Minibinder variants against a Nocardioides SseB domain protein

A tryptophan at the end of a short helix marked the binding site, beside a strand edge and several small hydrophobic side chains. The target was an SseB protein N-terminal domain-containing protein from Nocardioides, possibly a single domain of it, and the binder was a 93-residue minibinder. All structures were modeled, and every statement about binding is a prediction, not a measurement.

Target sequence: MLEPDPTHSRVIPDPGFPGDDGSAAPELAAALAAWQDDSTAYAEALGALQRSRVVVPVVAVLGEVEHDDAGLAREKDSDMATVLVQGADGRLALLAFTGTAALATWSREARPVPVTAQVAARSALQDGAAALVVDLAGPVRFVVEGDDLRGLAEGWTLARVPGGVAWIRPERESSASILR

Starting binder: QLRRPSDFPIEAFFVKRRFSSHRDRDELREIARRFLESLGFPDVRVSVTRRFTDDGDEEFEFTIELRGPPPSQEELERFFSAARRFFRELAEQ

The predicted pose of the binder on its target:
């Protein structure tokens, strides 16, 4: 498998979040709370996530060394390491958080990188993850996997159908995936 | 009714980073393992994968794995701090 360009494979902040104070999107927080209380609200939670900015944790590495003409080491300040988790079933997951408070409950060391849910899902798949786990340490843990993860990553249109959700692929011949 | 996917019991954490080095892969792996063991993480596994950029330059991808029961927040902070120190010191060598 060909590797992505290292600069393109890193989680990169999306500059389209001006004025972001790091708080959870109210629509997403409310949808997740409603889903926690009523599991039939899954499609609403997934849809709210699709429309939301999340933060992805990275470990900032300040010490990548550059050498000058004399061979002396110089520090480089833009390098980041990504974090994945493995579940008991052997699947990998990328972590995401609804906001900086939810991330801080899990780790104060990890740097919050704001991205769309689509970018988070795409990054997860690029790193070999089978799941995106939102708010691992609370307030509401929400796991996206399978066709739902792919639908988020590809930016397909989410539709509620009897018995579940479906993903509509705008670039393909008339097919709809029933995901539940 | 849809399944509730909120259960994801964590068994391991991974920190991944790519960088260039003139050392061979097996040397890098051993350096990483010994360094992390010296910091008090004896259950750490390190894998190093050789990769090539689109320009054909050689890179290495380090994956540091912490196995075991889910760590407390404090243990997690120590793990991330150790991984950061490792990558910084490796880059300085």

The binder's first strand paired with target T82, L84 and Q86, while its second helix lay across target V59, V61 and that tryptophan, W106. Substitutions below are always in the binder.

Variant 1. Carrying E77D/A91K, the binder was predicted to bind far more strongly than the starting design. Both positions lay in the second helix. E77 had put its negative charge near target E109, whereas the shorter D77 hydrogen-bonded to target S107 and the backbone of R108 and E109. A91 had made no steady contact, and K91 formed a salt bridge with target D79. Either change could explain the gain, and both were carried forward as the running best.

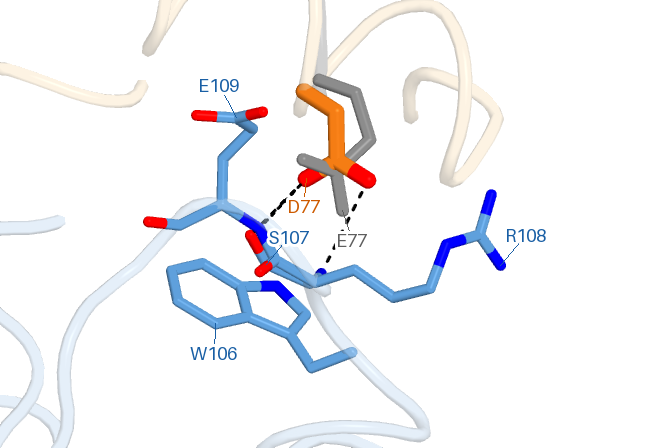
E77D beside target W106, S107, R108 and E109, with the old side chain gray, the new one orange and target residues blue. In every panel, a dashed line is a polar contact in that particular model; the discussion ignores those that don't recur across predictions.

Variant 2. According to the prediction, V15L/D77Y made the binder far worse at holding the target. In the first strand, L15 kept the contact with target V59 and added A81. Y77 only rested against target E109, giving up the aspartate's hydrogen bonds, and binder F80 and R84 each lost some packing. A bulky ring probably suited this loop poorly, though the leucine may have contributed.

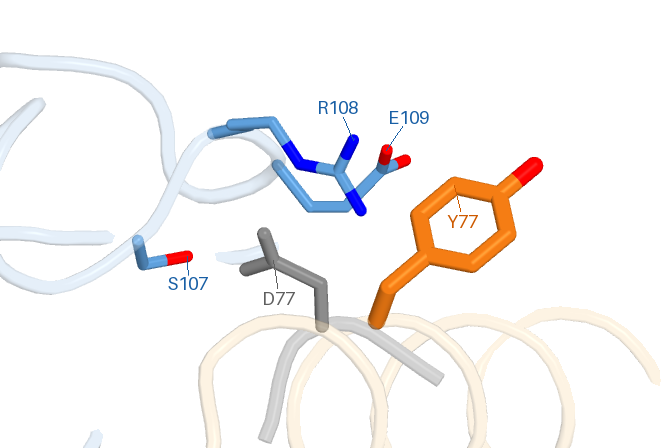
D77Y beside target S107, R108 and E109.

Variant 3. For F14Y/R84L, the predicted affinity flag read down. Y14 kept its strand pairing and gained a hydrogen bond to target Q86, but lost contact with V85. In the helix, L84 extended its packing to target V61 but could not replace the arginine's salt bridge with E109. The new contacts apparently did not make up for those lost.

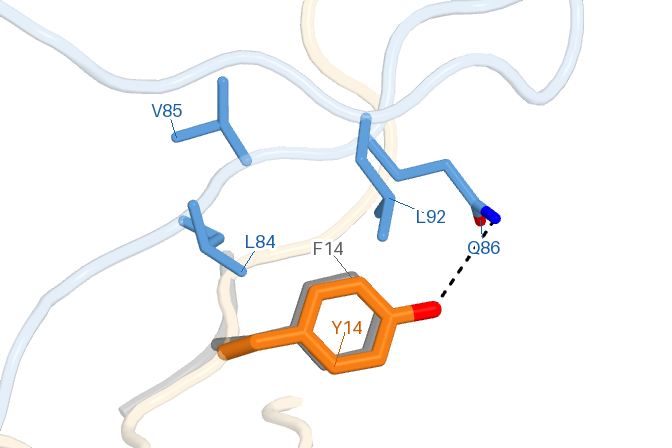
F14Y beside target L84, V85, Q86 and L92.

Variant 4. Engineered into the running best, K16Q/F80D greatly loosened predicted binding, and the complex could not be modeled with confidence. K16 had paired with the backbone of target T82 and lain against L84. F80 had sat among target V59, V83, W106, S107, E109 and A110. Putting a carboxylate into that largely hydrophobic patch, near a glutamate, was the likelier cause, although it was not tested alone.

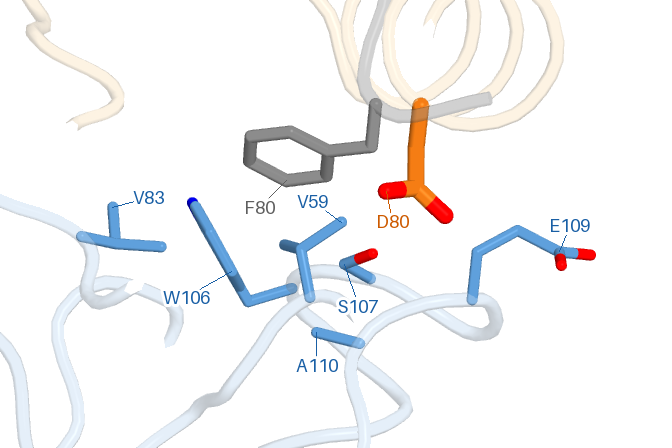
F80D with target V59, V83, W106, S107, E109 and A110.

Variant 5. Carrying K16N/D77E, the binder was probably far weaker than the running best. N16 held the backbone bond to target T82 but no longer reached L84. Restoring glutamate at 77 erased the hydrogen bonds to the target's S107 loop, leaving only contact with E109. This suggested that carboxylate reach mattered, with one extra methylene spoiling the fit.

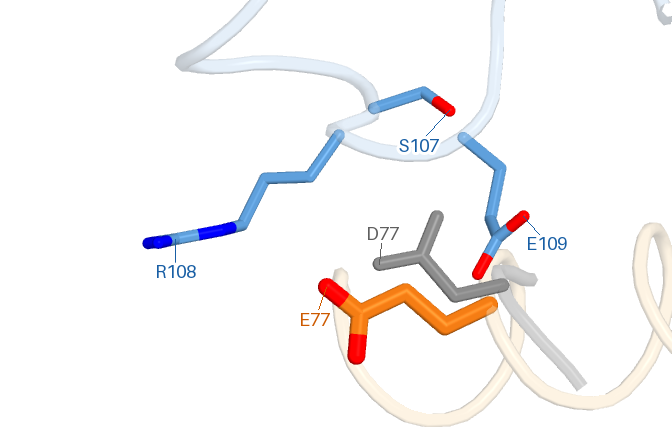
D77E beside target S107, R108 and E109.

Variant 6. The prediction had R17I/K91F making the binder worse at holding the target. R17, in the first strand, and K91, in the helix, had both formed salt bridges with target D79. I17 kept only the packing on target A81, also losing a hydrogen bond to the S78 backbone, and F91 merely lay against D79. Despite contacts gained elsewhere, leaving that aspartate with hydrophobic partners seemed costly.

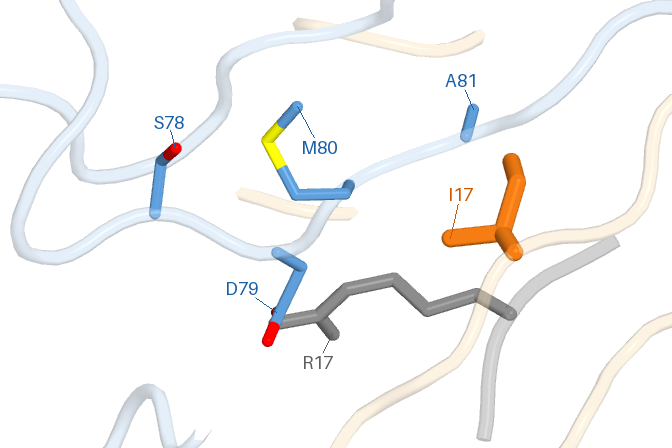
R17I beside target S78, D79, M80 and A81.

Variant 7. With E11G/F14L, the predicted affinity flag stayed flat. G11 lost side-chain contact with target A88 but kept its backbone bond to Q86. L14 reproduced the phenylalanine's contacts with target L84, V85, Q86 and L92. Neither the glutamate side chain nor the aromatic ring appeared essential, and the running best was retained.

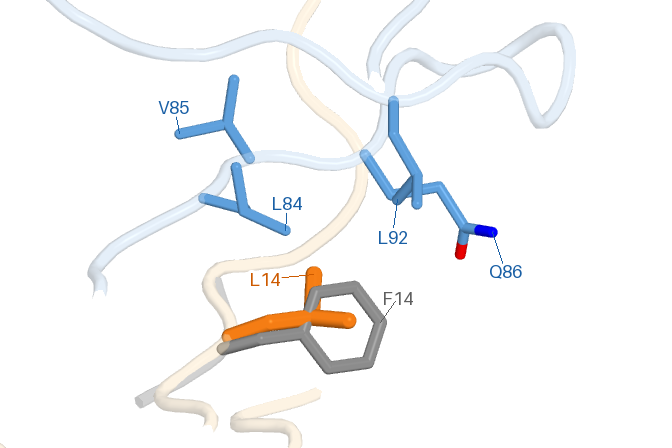
F14L beside target L84, V85, Q86 and L92.

Variant 8. Introduced into the running best, F14M/R84N roughly preserved predicted binding and was not carried forward. M14 kept the strand pairing and packed on target L84, Q86 and L92. N84 still touched target V59 but lost A60 and the salt bridge to E109. That bridge therefore looked dispensable here, so its loss alone was an uncertain explanation for variant 3.

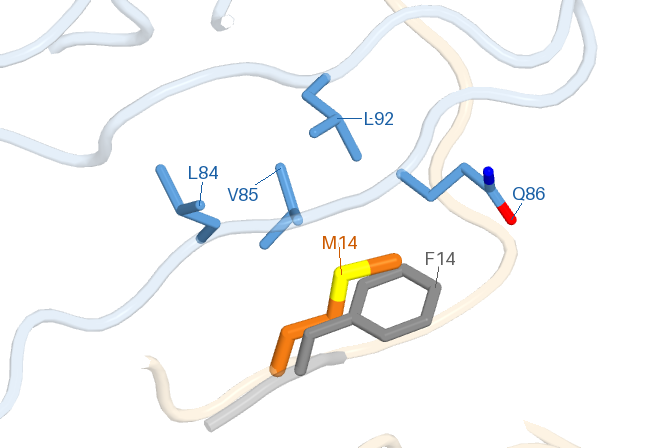
F14M beside target L84, V85, Q86 and L92.

Variant 9. Carrying A12W/V15L, the binder was likely weaker than the running best. Both larger strand residues added packing, W12 on target Q86 and L15 on V83. Elsewhere, hydrogen bonds from binder D7 to target R141 and from binder R67 to Q86 disappeared. The extra bulk may have shifted neighboring residues more than it improved the fit.

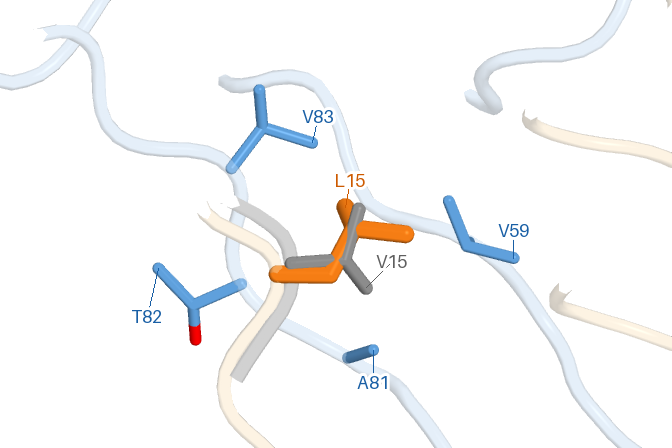
V15L beside target V59, A81, T82 and V83.

Variant 10. According to the prediction, A12P/S81R left the binder far worse at holding the target. A12 had paired with the backbone of target Q86, but P12 made no steady contact, and binder V15 came away from V59. In the helix, R81 replaced a hydrogen bond to target E109 with a salt bridge. Proline lacks an amide hydrogen and fits strands poorly, so disrupted pairing probably outweighed the new bridge.

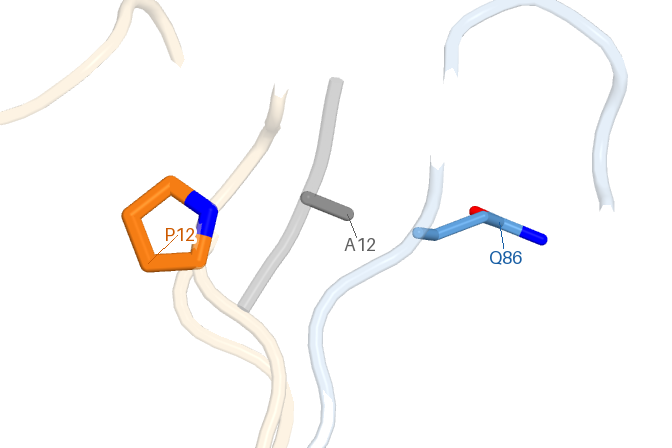
A12P beside target Q86.

Variant 11. For D7K/A12V, the predicted affinity flag pointed down. In the N-terminal loop, K7 lost the backbone hydrogen bond that D7 had made to target R141. V12 stayed paired with target Q86, although binder R67 lost its bond to that residue. The D7 bond had also vanished in variant 7 without evident cost, so a positive charge near R141 or added bulk at 12 may have mattered more.

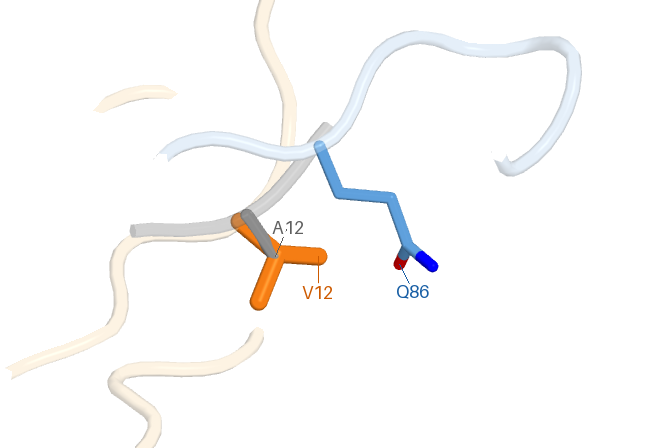
A12V beside target Q86.

Variant 12. Built into the running best, A12V/D77E sharply loosened predicted binding, and no reliable bound arrangement emerged. The substitutions fell on the strand pairing with target Q86 and the hydrogen bonds to the S107 loop. Valine had still allowed pairing in variant 11, while both variants restoring glutamate fared far worse, so suspicion fell mainly on position 77.

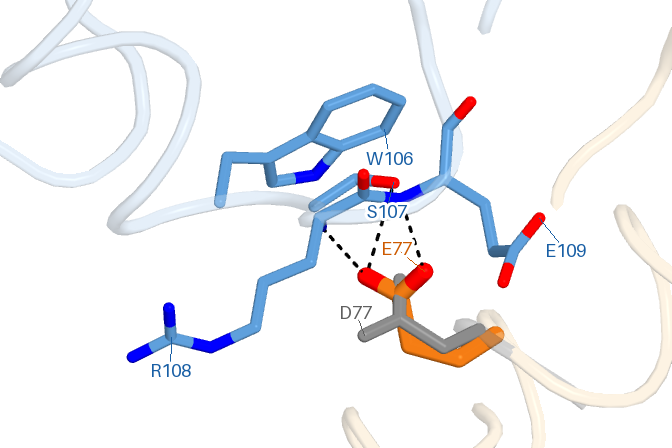
D77E with target W106, S107, R108 and E109.

Variant 13. Carrying I10V/R84E, the binder was probably much weaker than the running best. V10, just before the first strand, kept the contacts with target V85 and L136. E84 gained a salt bridge to target R111 but placed a negative charge near E109, formerly the arginine's partner. Since neutral asparagine had been tolerated, repulsion was a plausible cause, though the smaller valine could have shared the blame.

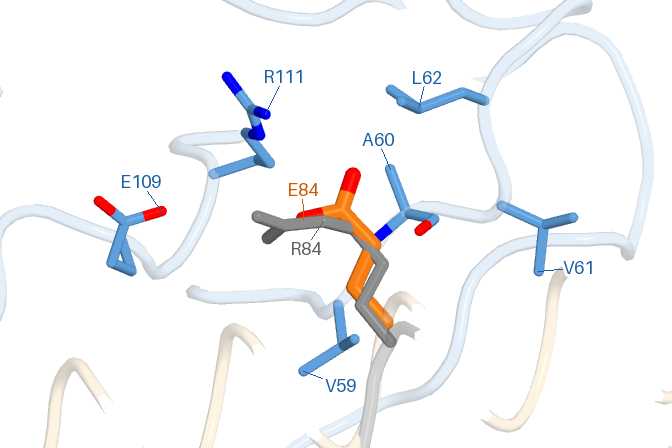
R84E beside target V59, A60, V61, L62, E109 and R111.

Variant 14. The prediction had F8L/F87L making the binder far worse at holding the target. From the N-terminal loop, F8 had nestled among target G87, R91, A93, A131, V133 and V143, whereas L8 touched only G87. In the helix, L87 kept target V61 but lost A81. Leucine seemed too small to replace these rings, most visibly at position 8.

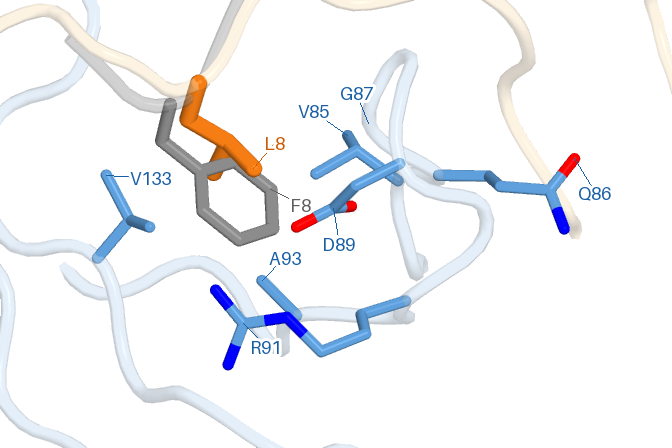
F8L beside target V85, Q86, G87, R91, A93 and V133.

Variant 15. With R67Y/Q73P, the predicted affinity flag dropped steeply. In the third strand, Y67 only grazed target Q86, to which the arginine had hydrogen-bonded. In the second helix, Q73 had bonded to target R108 and the backbone of A104 and T105, while P73 just brushed W106. Losing these polar links probably explained the drop, and proline may also have distorted the helix.

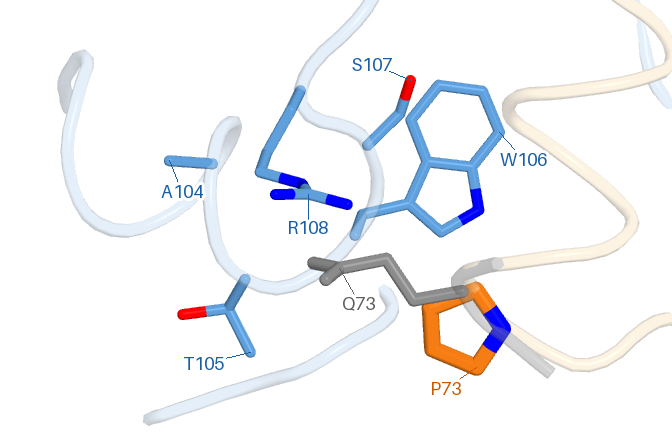
Q73P beside target A104, T105, W106, S107 and R108.

Variant 16. Engineered into the running best, V15M/K16T loosened predicted binding. M15 still packed on target V59, and T16 kept the backbone bond to T82 but lost L84. Their binder neighbors F14 and R17 also lost packing, on target L84 and A81 respectively. The strand apparently stayed paired while its side chains fitted less closely.

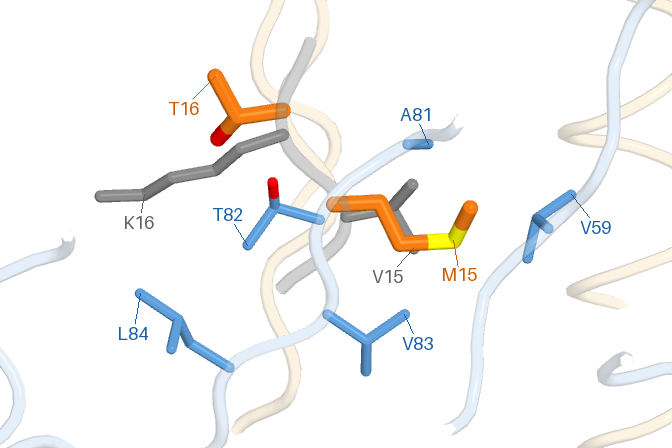
V15M/K16T beside target V59, A81, T82, V83 and L84.

Variant 17. Carrying F14K/R17K, the binder was probably stronger than the running best. K14 kept its strand pairing and packed on target L84, Q86 and L92, presumably through its aliphatic stem, but lost V85. K17 gave up the salt bridge to target D79, kept the S78 hydrogen bond, and packed on V61, D79 and A81. Binder F8 also gained contact with L92. These modest shifts did not clearly explain the gain. Both substitutions were carried into the new running best.

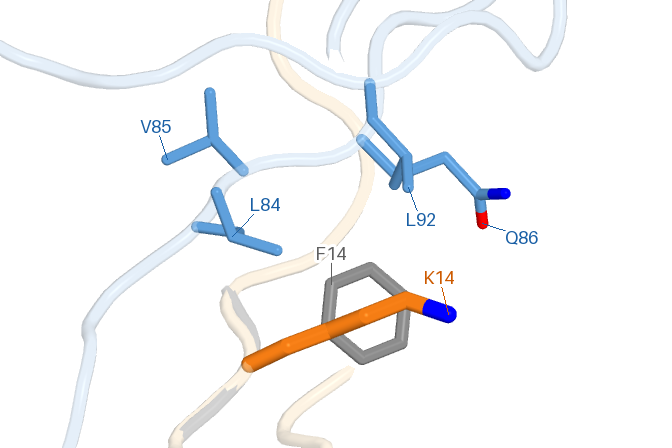
F14K beside target L84, V85, Q86 and L92.

Variant 18. According to the prediction, Q1N/R88S made the binder no better or worse at holding the target. The terminal Q1 had touched target G163 and hydrogen-bonded to the G164 backbone, whereas N1 only skimmed S39 and T40. In the helix, both R88 and S88 barely reached target V61 and L62. Both positions appeared peripheral, and neither substitution was kept.

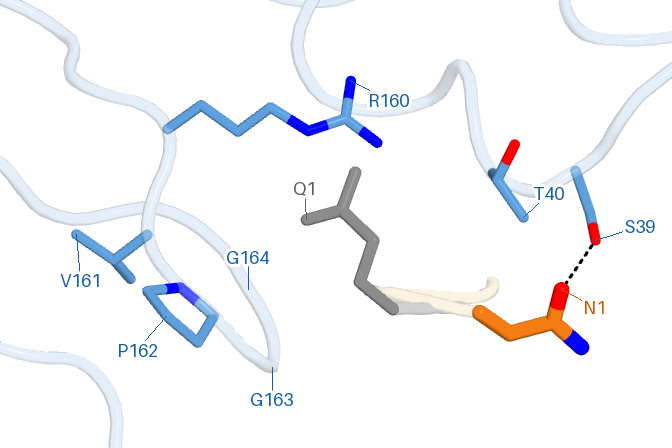
Q1N with target S39, T40, G163 and G164.

The best design overall was variant 17, which carried F14K/R17K/E77D/A91K. Its modeled interface was confident, and it was predicted to bind far better than the starting design.

Final binder: QLRRPSDFPIEAFKVKKRFSSHRDRDELREIARRFLESLGFPDVRVSVTRRFTDDGDEEFEFTIELRGPPPSQEELDRFFSAARRFFRELKEQ

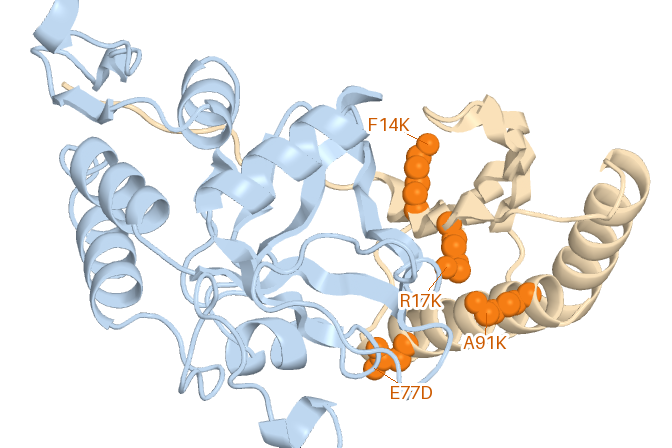
The whole final complex, with the target pale blue, the binder pale orange and the side chains that differ from the start shown as orange spheres.

Because substitutions came in pairs, what this target wanted at any one position remained an inference. The predictions favored an unbroken binder strand paired with target T82, L84 and Q86, with alanine at 12, valine at 15 and lysine at 16. Position 14 was permissive, accepting leucine, methionine or lysine. They also favored phenylalanines at 8, 80 and 87, facing the hydrophobic patches around target V133, W106 and V61, respectively.

Among polar contacts, the predictions favored a short aspartate at 77 against the target's S107 loop, glutamine at 73 for the A104 and T105 backbone, and lysines at 17 and 91 near D79. Near target E109, position 84 accommodated arginine or asparagine. They disfavored proline at 12 or 73, extra bulk at 12 or 15, glutamate or tyrosine at 77, negative charge at 80 or 84, smaller replacements for the rings at 8 and 87, and hydrophobic partners for D79.